# A minibinder for muscle fatty acid-binding protein

The target, muscle fatty acid-binding protein: MALSGVFGKKYKLEKSDKFDEYMKALGVGLVTRKMGNAVSPVVELTKNDDEYTLSSSSTFKNVVLKFKPGVEFDQETPDGRKVKATITVDGNTLHEVQKDPSSGKETVIDRTFTDDEVKMVMSVDNITATRIYKIQA

The starting minibinder, 68 residues long: SDELRKLAIKVLPEILDELEDNSEESLEKILKEFKDLVKKYGEGDEEKREEIEKQLEEIIYDYREENQ

This is the structural model for those sequences.
Amino acid sequence: MALSGVFGKKYKLEKSDKFDEYMKALGVGLVTRKMGNAVSPVVELTKNDDEYTLSSSSTFKNVVLKFKPGVEFDQETPDGRKVKATITVDGNTLHEVQKDPSSGKETVIDRTFTDDEVKMVMSVDNITATRIYKIQA
Amino acid sequence: SDELRKLAIKVLPEILDELEDNSEESLEKILKEFKDLVKKYGEGDEEKREEIEKQLEEIIYDYREENQ
């Protein structure tokens, strides 16, 4: 399904698998991991002209990414890493690659949107984490 | 009132309850990470952030006294 049908919809985190392991592999501190595991963010995707806005809101922190497909941008991750990110669009999937210049690590984040859910698959090294967000009323 | 403060105050005791290594060095690293997060994501001015940091320090202090 095309992304245009999901713009403006809000999805709340419902399930998380191996997210702590994923964060640990990235060197995220114990406190930050515990706080991140304790919240259920709400995500939203919108588009204005050729620019997308992807947001994640929680009691811990709010993140807003503005991007044009295929154009690299600077991002500070929730745990404080400064990375170069590029997001491409393939149908209903946003494909994000983050490159951390300080560690040399790359992470891949795929977000697949449907009317009812967002499936987020995050990979670093040999660890794959999954987070499932469900549509909010 | 500060949702980050409430989360931090809730999470720190949970970390301490599960901690196997309660050396002074480990406790200081935990406290430093909380302080860094409060500085980065805490709402309000310096007085609010200092208040939160003091509350976190008090929790650590009480833990040390209970585990002497």

The site has two sides. One is a target helix carrying Leu30, Val31, Thr32, Lys34, Met35 and Ala38, flanked by Gly29 and Val39. The other consists of target loops and strands carrying Thr59, Phe60, Lys61, Glu76 and Pro78. The binder lays its first two helices across this surface.

All structures and binding outcomes here come from a structure prediction model, not from an assay. Each step edits the parent, the best design so far, and edits carry forward only when they yield a new parent.

## Around the target's Met35 and Phe60

The first step puts glutamate in place of Leu7 and histidine in place of Lys40. It is predicted to impair binding severely. In the parent, Leu7 rests against the target's Met35, Val39 and Phe60, while Lys40 forms a salt bridge with target Glu76. The variant cannot be placed reliably. Burying a charge among nonpolar groups is a plausible cause, though histidine may contribute.

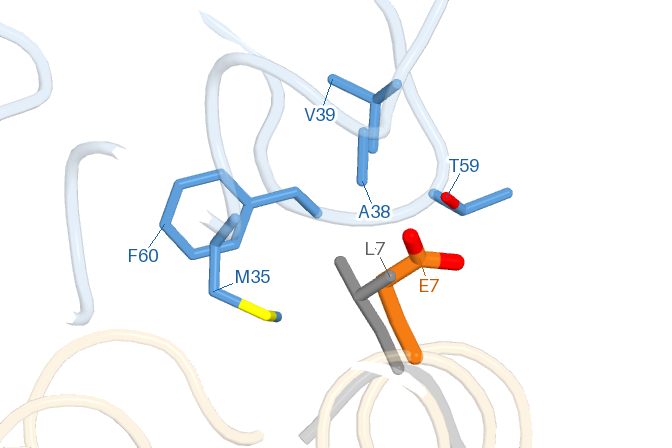
Glutamate (new, orange) in place of Leu7 (old, gray), beside target Met35, Val39 and Phe60 (blue). Each close-up shows one of several predicted models, with close polar atoms joined by dashes; a bond that most other predictions lack is treated as absent in the text.

Asparagine in place of Lys29, with arginine in place of Tyr41, is predicted to impair binding. Binder position 29 has no lasting contact either way. Tyr41 lies against the target's Phe60 and Lys61 and hydrogen-bonds to its Pro78 backbone. Arginine trades all this for a hydrogen bond to the target's Thr59 backbone, apparently a poor exchange.

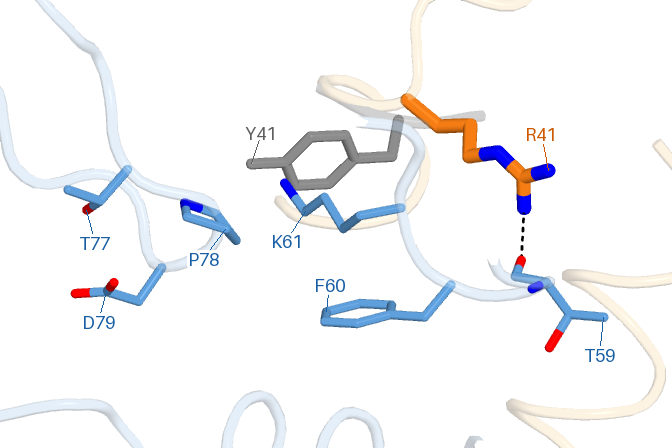
Arginine in place of Tyr41, near target Thr59, Phe60, Lys61 and Pro78.

With isoleucine in place of Leu37 and proline in place of Glu46, binding is predicted to improve, and this becomes the parent. Isoleucine keeps leucine's contacts with target Val31, Thr32 and Phe60 and adds Met35, so its different branching may fit better. Pro46, in the binder's third helix, is off the interface, but an indirect contribution cannot be excluded.

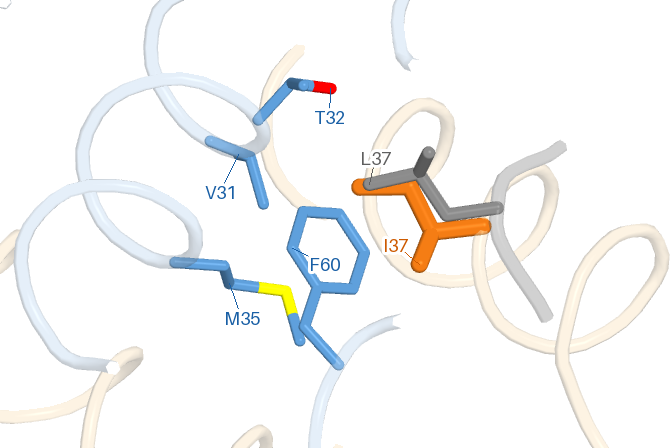
Isoleucine in place of Leu37, among target Val31, Thr32, Met35 and Phe60.

Next come asparagine in place of Leu7 and leucine in place of Tyr41, a pair predicted to impair binding greatly. No dependable complex emerges. Asparagine probably suits the nonpolar surroundings of Leu7 poorly, and leucine's side chain cannot reproduce the hydrogen bonds that this parent's Tyr41 makes with target Lys61 and Pro78.

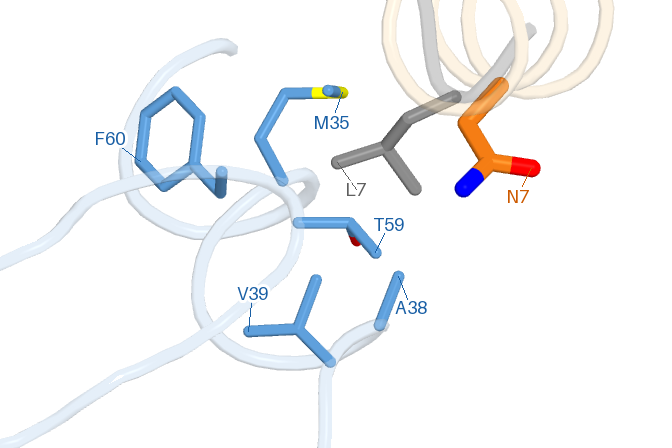
Asparagine in place of Leu7, beside target Met35, Val39 and Phe60.

Threonine in place of Leu7, together with asparagine in place of Lys40, is predicted to impair binding. The smaller threonine reaches only target Met35, and asparagine gives up the salt bridge to target Glu76. Binder Ala8 now meets the target's Met35, but binder Glu33 loses its contact with target Gly29 and its hydrogen bonds to Thr32. Both helices appear to lose some grip.

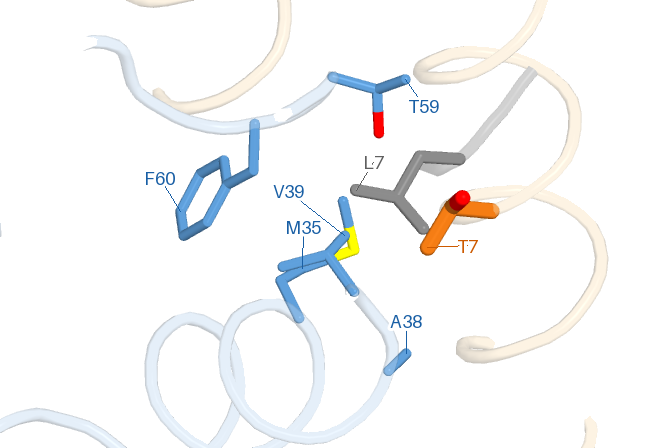
Threonine in place of Leu7, beside target Met35, Val39 and Phe60.

## The start of the target helix and the facing loops

Threonine in place of Glu3 and aspartate in place of Glu33 leave predicted binding about the same. Thr3 only grazes target Thr59, which Glu3 lies against, and binder Ile37 leaves target Thr32. Glu33 caps the target helix, accepting hydrogen bonds at Val31 and Thr32. The shorter aspartate loses these bonds but still contacts target Val31. Since a helix's amino end favors negative charge, keeping the charge may be enough.

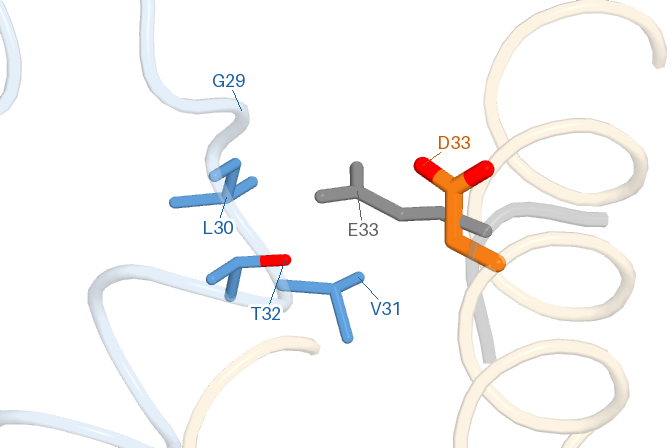
Aspartate in place of Glu33, near target Gly29, Leu30, Val31 and Thr32.

A step with tyrosine in place of both Glu33 and Ile37 is predicted to impair binding. Tyr33 lies on target Val31 and Met35 without capping the helix. Tyr37 keeps only Met35 of isoleucine's target partners and hydrogen-bonds to the Thr59 backbone. The binder shifts, perhaps to accommodate the rings, and although its first helix finds new contacts, Leu4 and Leu7 both leave target Phe60.

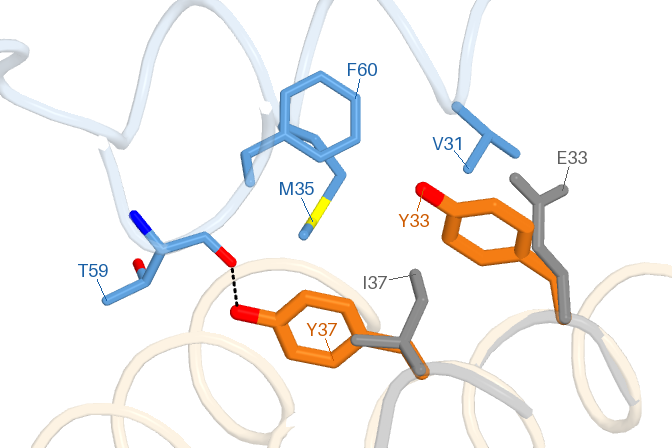
Tyrosine in place of Glu33 and Ile37, with the parent overlaid on the new pose, near target Val31, Met35, Thr59 and Phe60.

Tyrosine in place of Leu4, with lysine in place of Glu33, is predicted to impair binding sharply. The binder moves: position 4 passes from target Phe60 to Met35, and binder Phe34 loses target Val31 and Met35. Lys33 finds no stable partner, as might be expected of a positive charge offered to a helix's amino end.

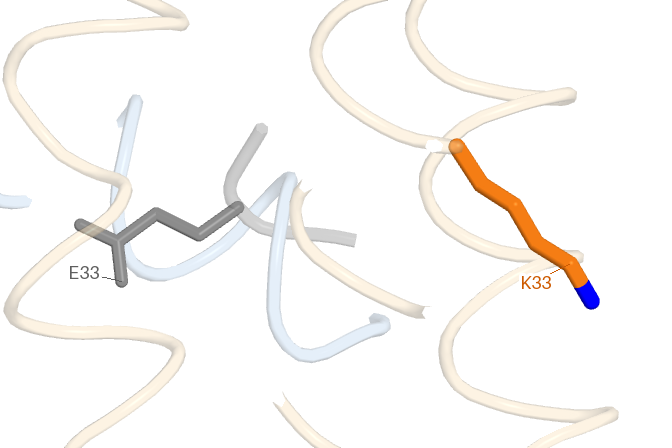
Lysine in place of Glu33, with the parent overlaid on the new pose and no target residue near enough to draw.

With leucine in place of Ile37 and asparagine in place of Tyr41, the prediction is impaired binding. Leu37 loses target Val31. Asn41 retains the contacts with target Phe60 and Lys61 but lacks the bond to Pro78. Binder Leu4 also leaves target Phe60, and binder Glu33 loses a hydrogen bond to target Thr32, so the cost may be spread across the interface.

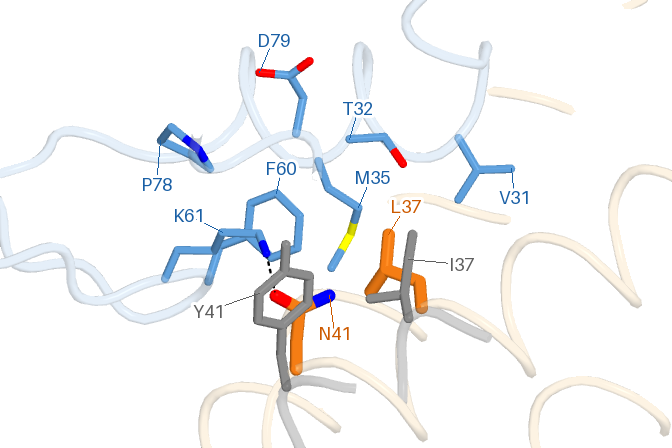
Leucine in place of Ile37 and asparagine in place of Tyr41, near target Val31, Phe60, Lys61 and Pro78.

Histidine in place of Glu33 and tyrosine in place of Phe34 are predicted to impair binding severely. The complex is too uncertain to read new contacts from. Histidine removes the capping carboxylate, while tyrosine adds a hydroxyl to a ring that sits against nonpolar target Val31 and Met35. Either could be responsible.

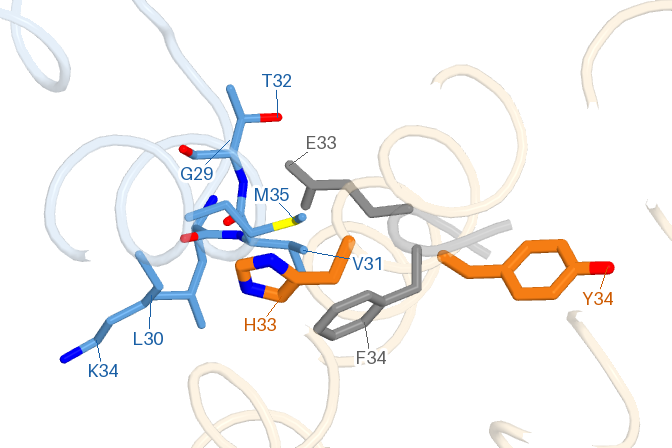
Histidine in place of Glu33 and tyrosine in place of Phe34, overlaid on the parent's pose, near target Val31, Thr32 and Met35.

## Along the face of the target helix

Phenylalanine in place of Leu4, with glutamate in place of Ser26, is predicted to improve binding, and both carry forward. Where leucine meets only target Phe60, the larger ring also reaches Met35, plausibly bridging the two sides of the site. Binder Glu33 gains a hydrogen bond to the target's Leu30 backbone, while binder Ile37 loses target Met35. Position 26 makes no persistent contact, though it may help indirectly.

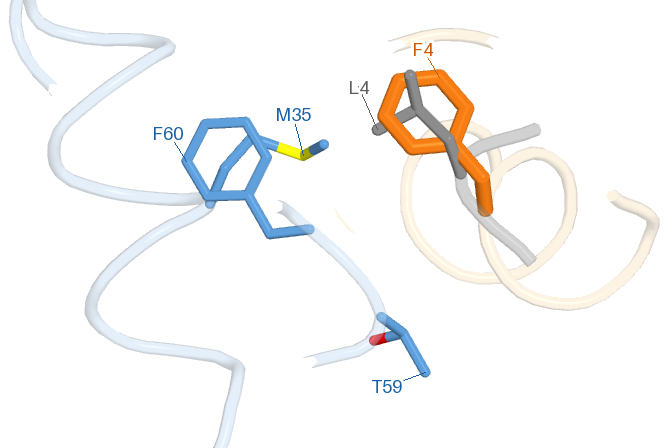
Phenylalanine in place of Leu4, beside target Met35, Thr59 and Phe60.

Arginine in place of Pro13 and alanine in place of Phe34 are predicted to improve binding, giving a new parent. Alanine merely brushes target Val31, where the ring covered Val31 and Met35. Binder Ile37 regains target Met35, and binder Leu7 takes over from Glu3 at target Thr59. These contacts hardly explain the gain. Position 13 is off the interface, but removing a proline may steady the first helix.

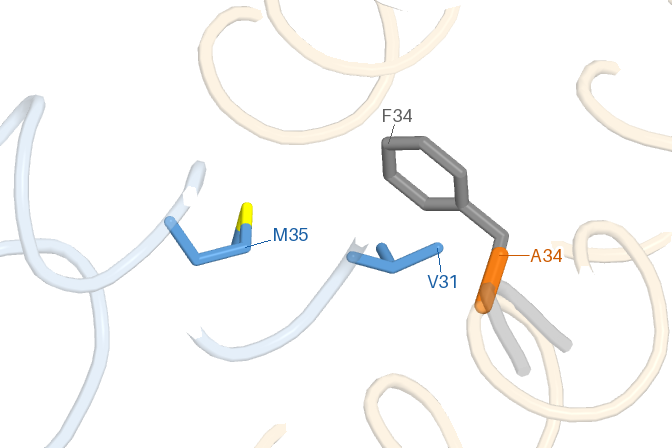
Alanine in place of Phe34, beside target Val31 and Met35.

The next step, histidine in place of Ile15 and methionine in place of Ala34, is predicted to impair binding greatly. His15 keeps target Leu30 and Lys34 but loses Val31, which binder Met34 now contacts. Binder Leu7 leaves target Thr59, and binder Glu33 loses its bond to target Leu30. A polar ring may be a poor substitute for isoleucine here, although methionine could share the blame.

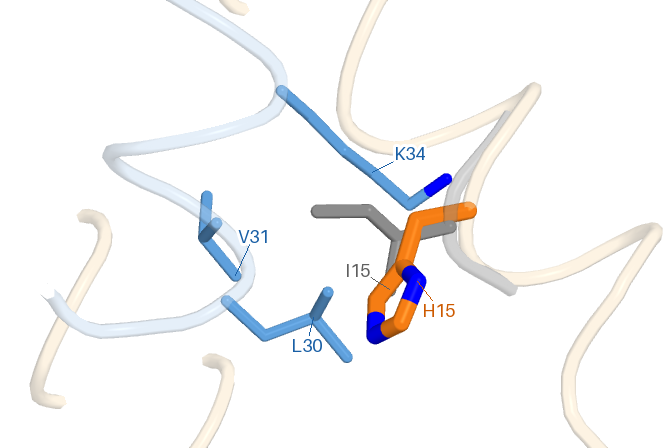
Histidine in place of Ile15, beside target Leu30, Val31 and Lys34.

Phenylalanine in place of Ala34 and leucine in place of Ile37 make little difference to predicted binding. The restored ring rests on target Val31, Leu37 lacks isoleucine's contact with target Met35, and binder Glu3 returns to target Thr59. Unless the edits offset each other, both positions allow some nonpolar variation, and the earlier gains may owe something to Arg13 and Pro46.

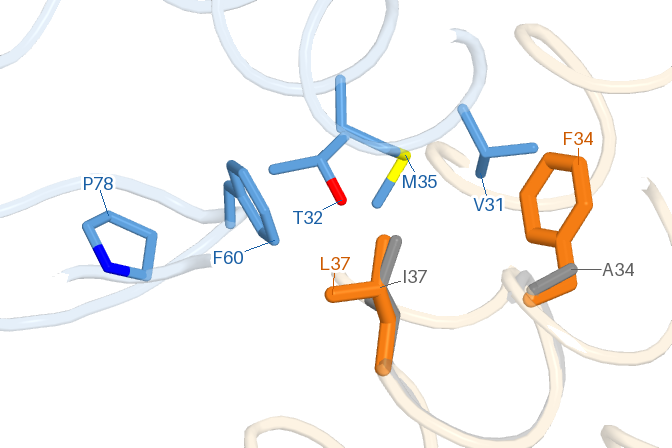
Phenylalanine in place of Ala34 and leucine in place of Ile37, near target Val31, Thr32, Met35 and Phe60.

## The binder's first helix, from end to end

With proline in place of Glu3 and aspartate in place of Glu28, predicted binding is essentially unchanged. Position 3 only skims target Thr59 before and after, and position 28 holds no contact. Proline is often tolerated in a helix's first turn, which may apply here.

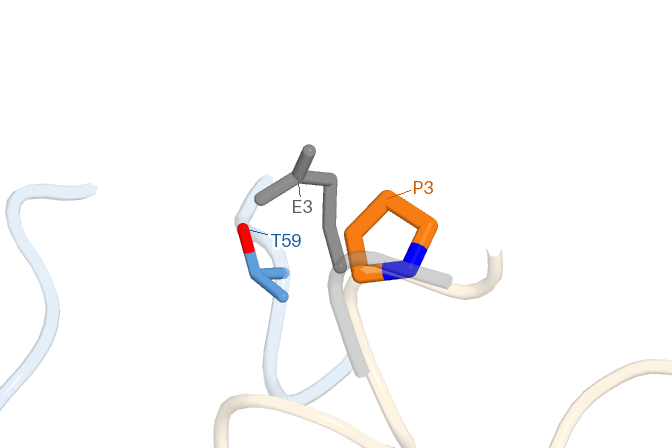
Proline in place of Glu3, near target Thr59.

Phenylalanine in place of Leu7, with glutamine in place of Glu33, is predicted to impair binding strongly. Phe7 keeps leucine's partners and adds target Ala38, but binder Phe4 loses target Met35, suggesting crowding. Gln33 still bonds to the target backbone at Leu30 and Val31, yet lacks the charge, the Gly29 contact and the bonds to Thr32. A side chain with more contacts need not make a better design.

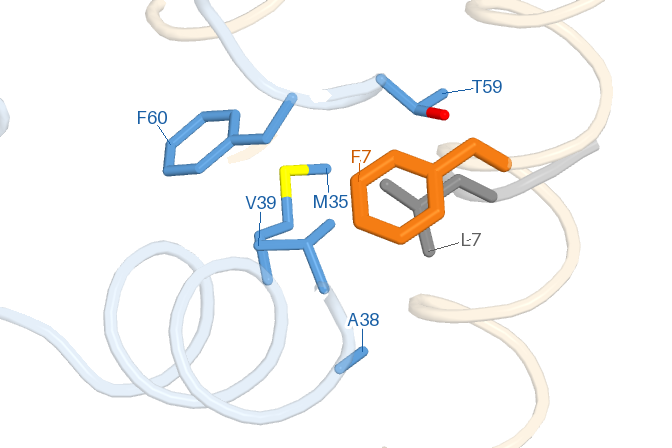
Phenylalanine in place of Leu7, among target Met35, Ala38, Val39, Thr59 and Phe60.

Glutamate in place of Ala8 and phenylalanine in place of Val11 bring a large predicted impairment of binding. Glu8 presses on target Met35, which alanine scarcely reaches. Phe11 adds target Ala38 to valine's partners, Lys34 and Met35, and binder Glu14 gains a salt bridge to target Lys34. However, binder Leu7 loses target Met35, Val39 and Phe60, as though the added bulk props it off the surface.

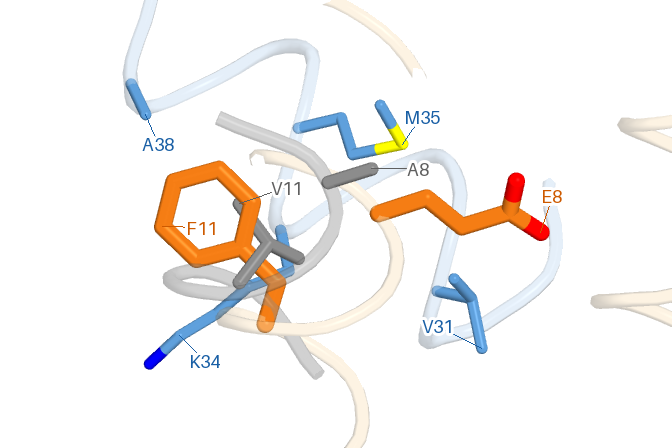
Glutamate in place of Ala8 and phenylalanine in place of Val11, near target Lys34, Met35 and Ala38.

Proline in place of Glu3, now with threonine in place of Ile52, is predicted to leave binding much as it is. The contact with target Thr59 stays marginal, and position 52, in the third helix, engages the target in neither design.

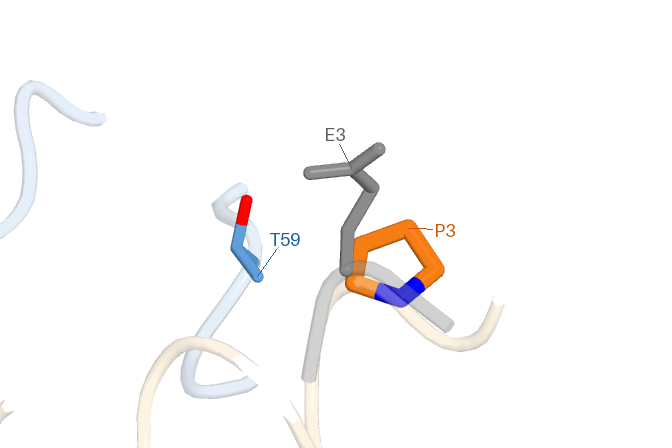
Proline in place of Glu3, beside target Thr59.

Methionine in place of Glu18 and isoleucine in place of Glu33 are predicted to impair binding severely. Met18 exchanges a salt bridge with target Lys34 for a glancing touch. Ile33 contacts target Val31, but its hydrocarbon side chain cannot cap a helix. Binder Leu7 and Ile37 also lose target Thr59 and Met35, respectively. The loss of either carboxylate may matter.

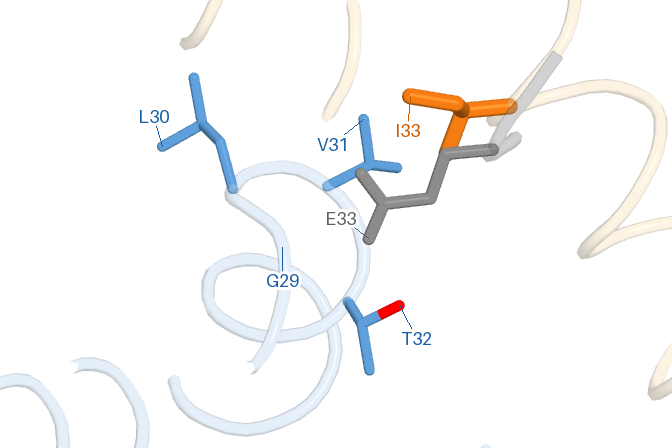
Isoleucine in place of Glu33, near target Gly29, Leu30, Val31 and Thr32.

## The whole interface

The best design carries Phe4, Arg13, Glu26, Ala34, Ile37 and Pro46. Its interface is modelled with confidence, and it is predicted to bind far better than the start.

Its sequence: SDEFRKLAIKVLREILDELEDNSEEELEKILKEAKDIVKKYGEGDPEKREEIEKQLEEIIYDYREENQ

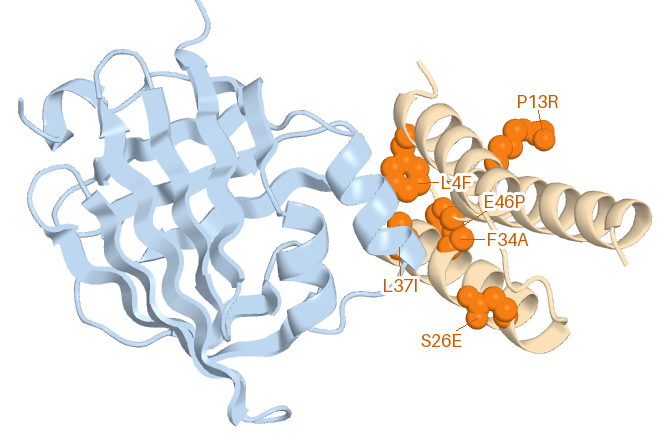
The final complex, with the target pale blue, the binder pale orange and side chains that differ from the start as orange spheres.

Because the edits come in pairs, the preferences of single positions are inferences. The predictions favor a closely fitted nonpolar surface over the target's Val31, Met35 and Phe60. The binder supplies it with phenylalanine at 4, leucine at 7, compact valine at 11, isoleucine at 15, and isoleucine or leucine at 37. Position 34 can hold alanine or phenylalanine, and position 3 is permissive.

Around this core, the predictions favor a negative charge at binder position 33, facing the start of the target helix: glutamate caps it, and aspartate is tolerated. They also favor tyrosine at 41 against target Phe60 and Lys61, although its bond to Pro78 is absent from the best design and appears dispensable. Binder Glu18 and Lys40 add salt bridges to target Lys34 and Glu76, respectively.

The predictions disfavor designs with a neutral or positive residue at 33, a polar or aromatic residue at 7, added bulk at 8 and 11, histidine at 15, tyrosine at 37, or arginine, leucine or asparagine at 41.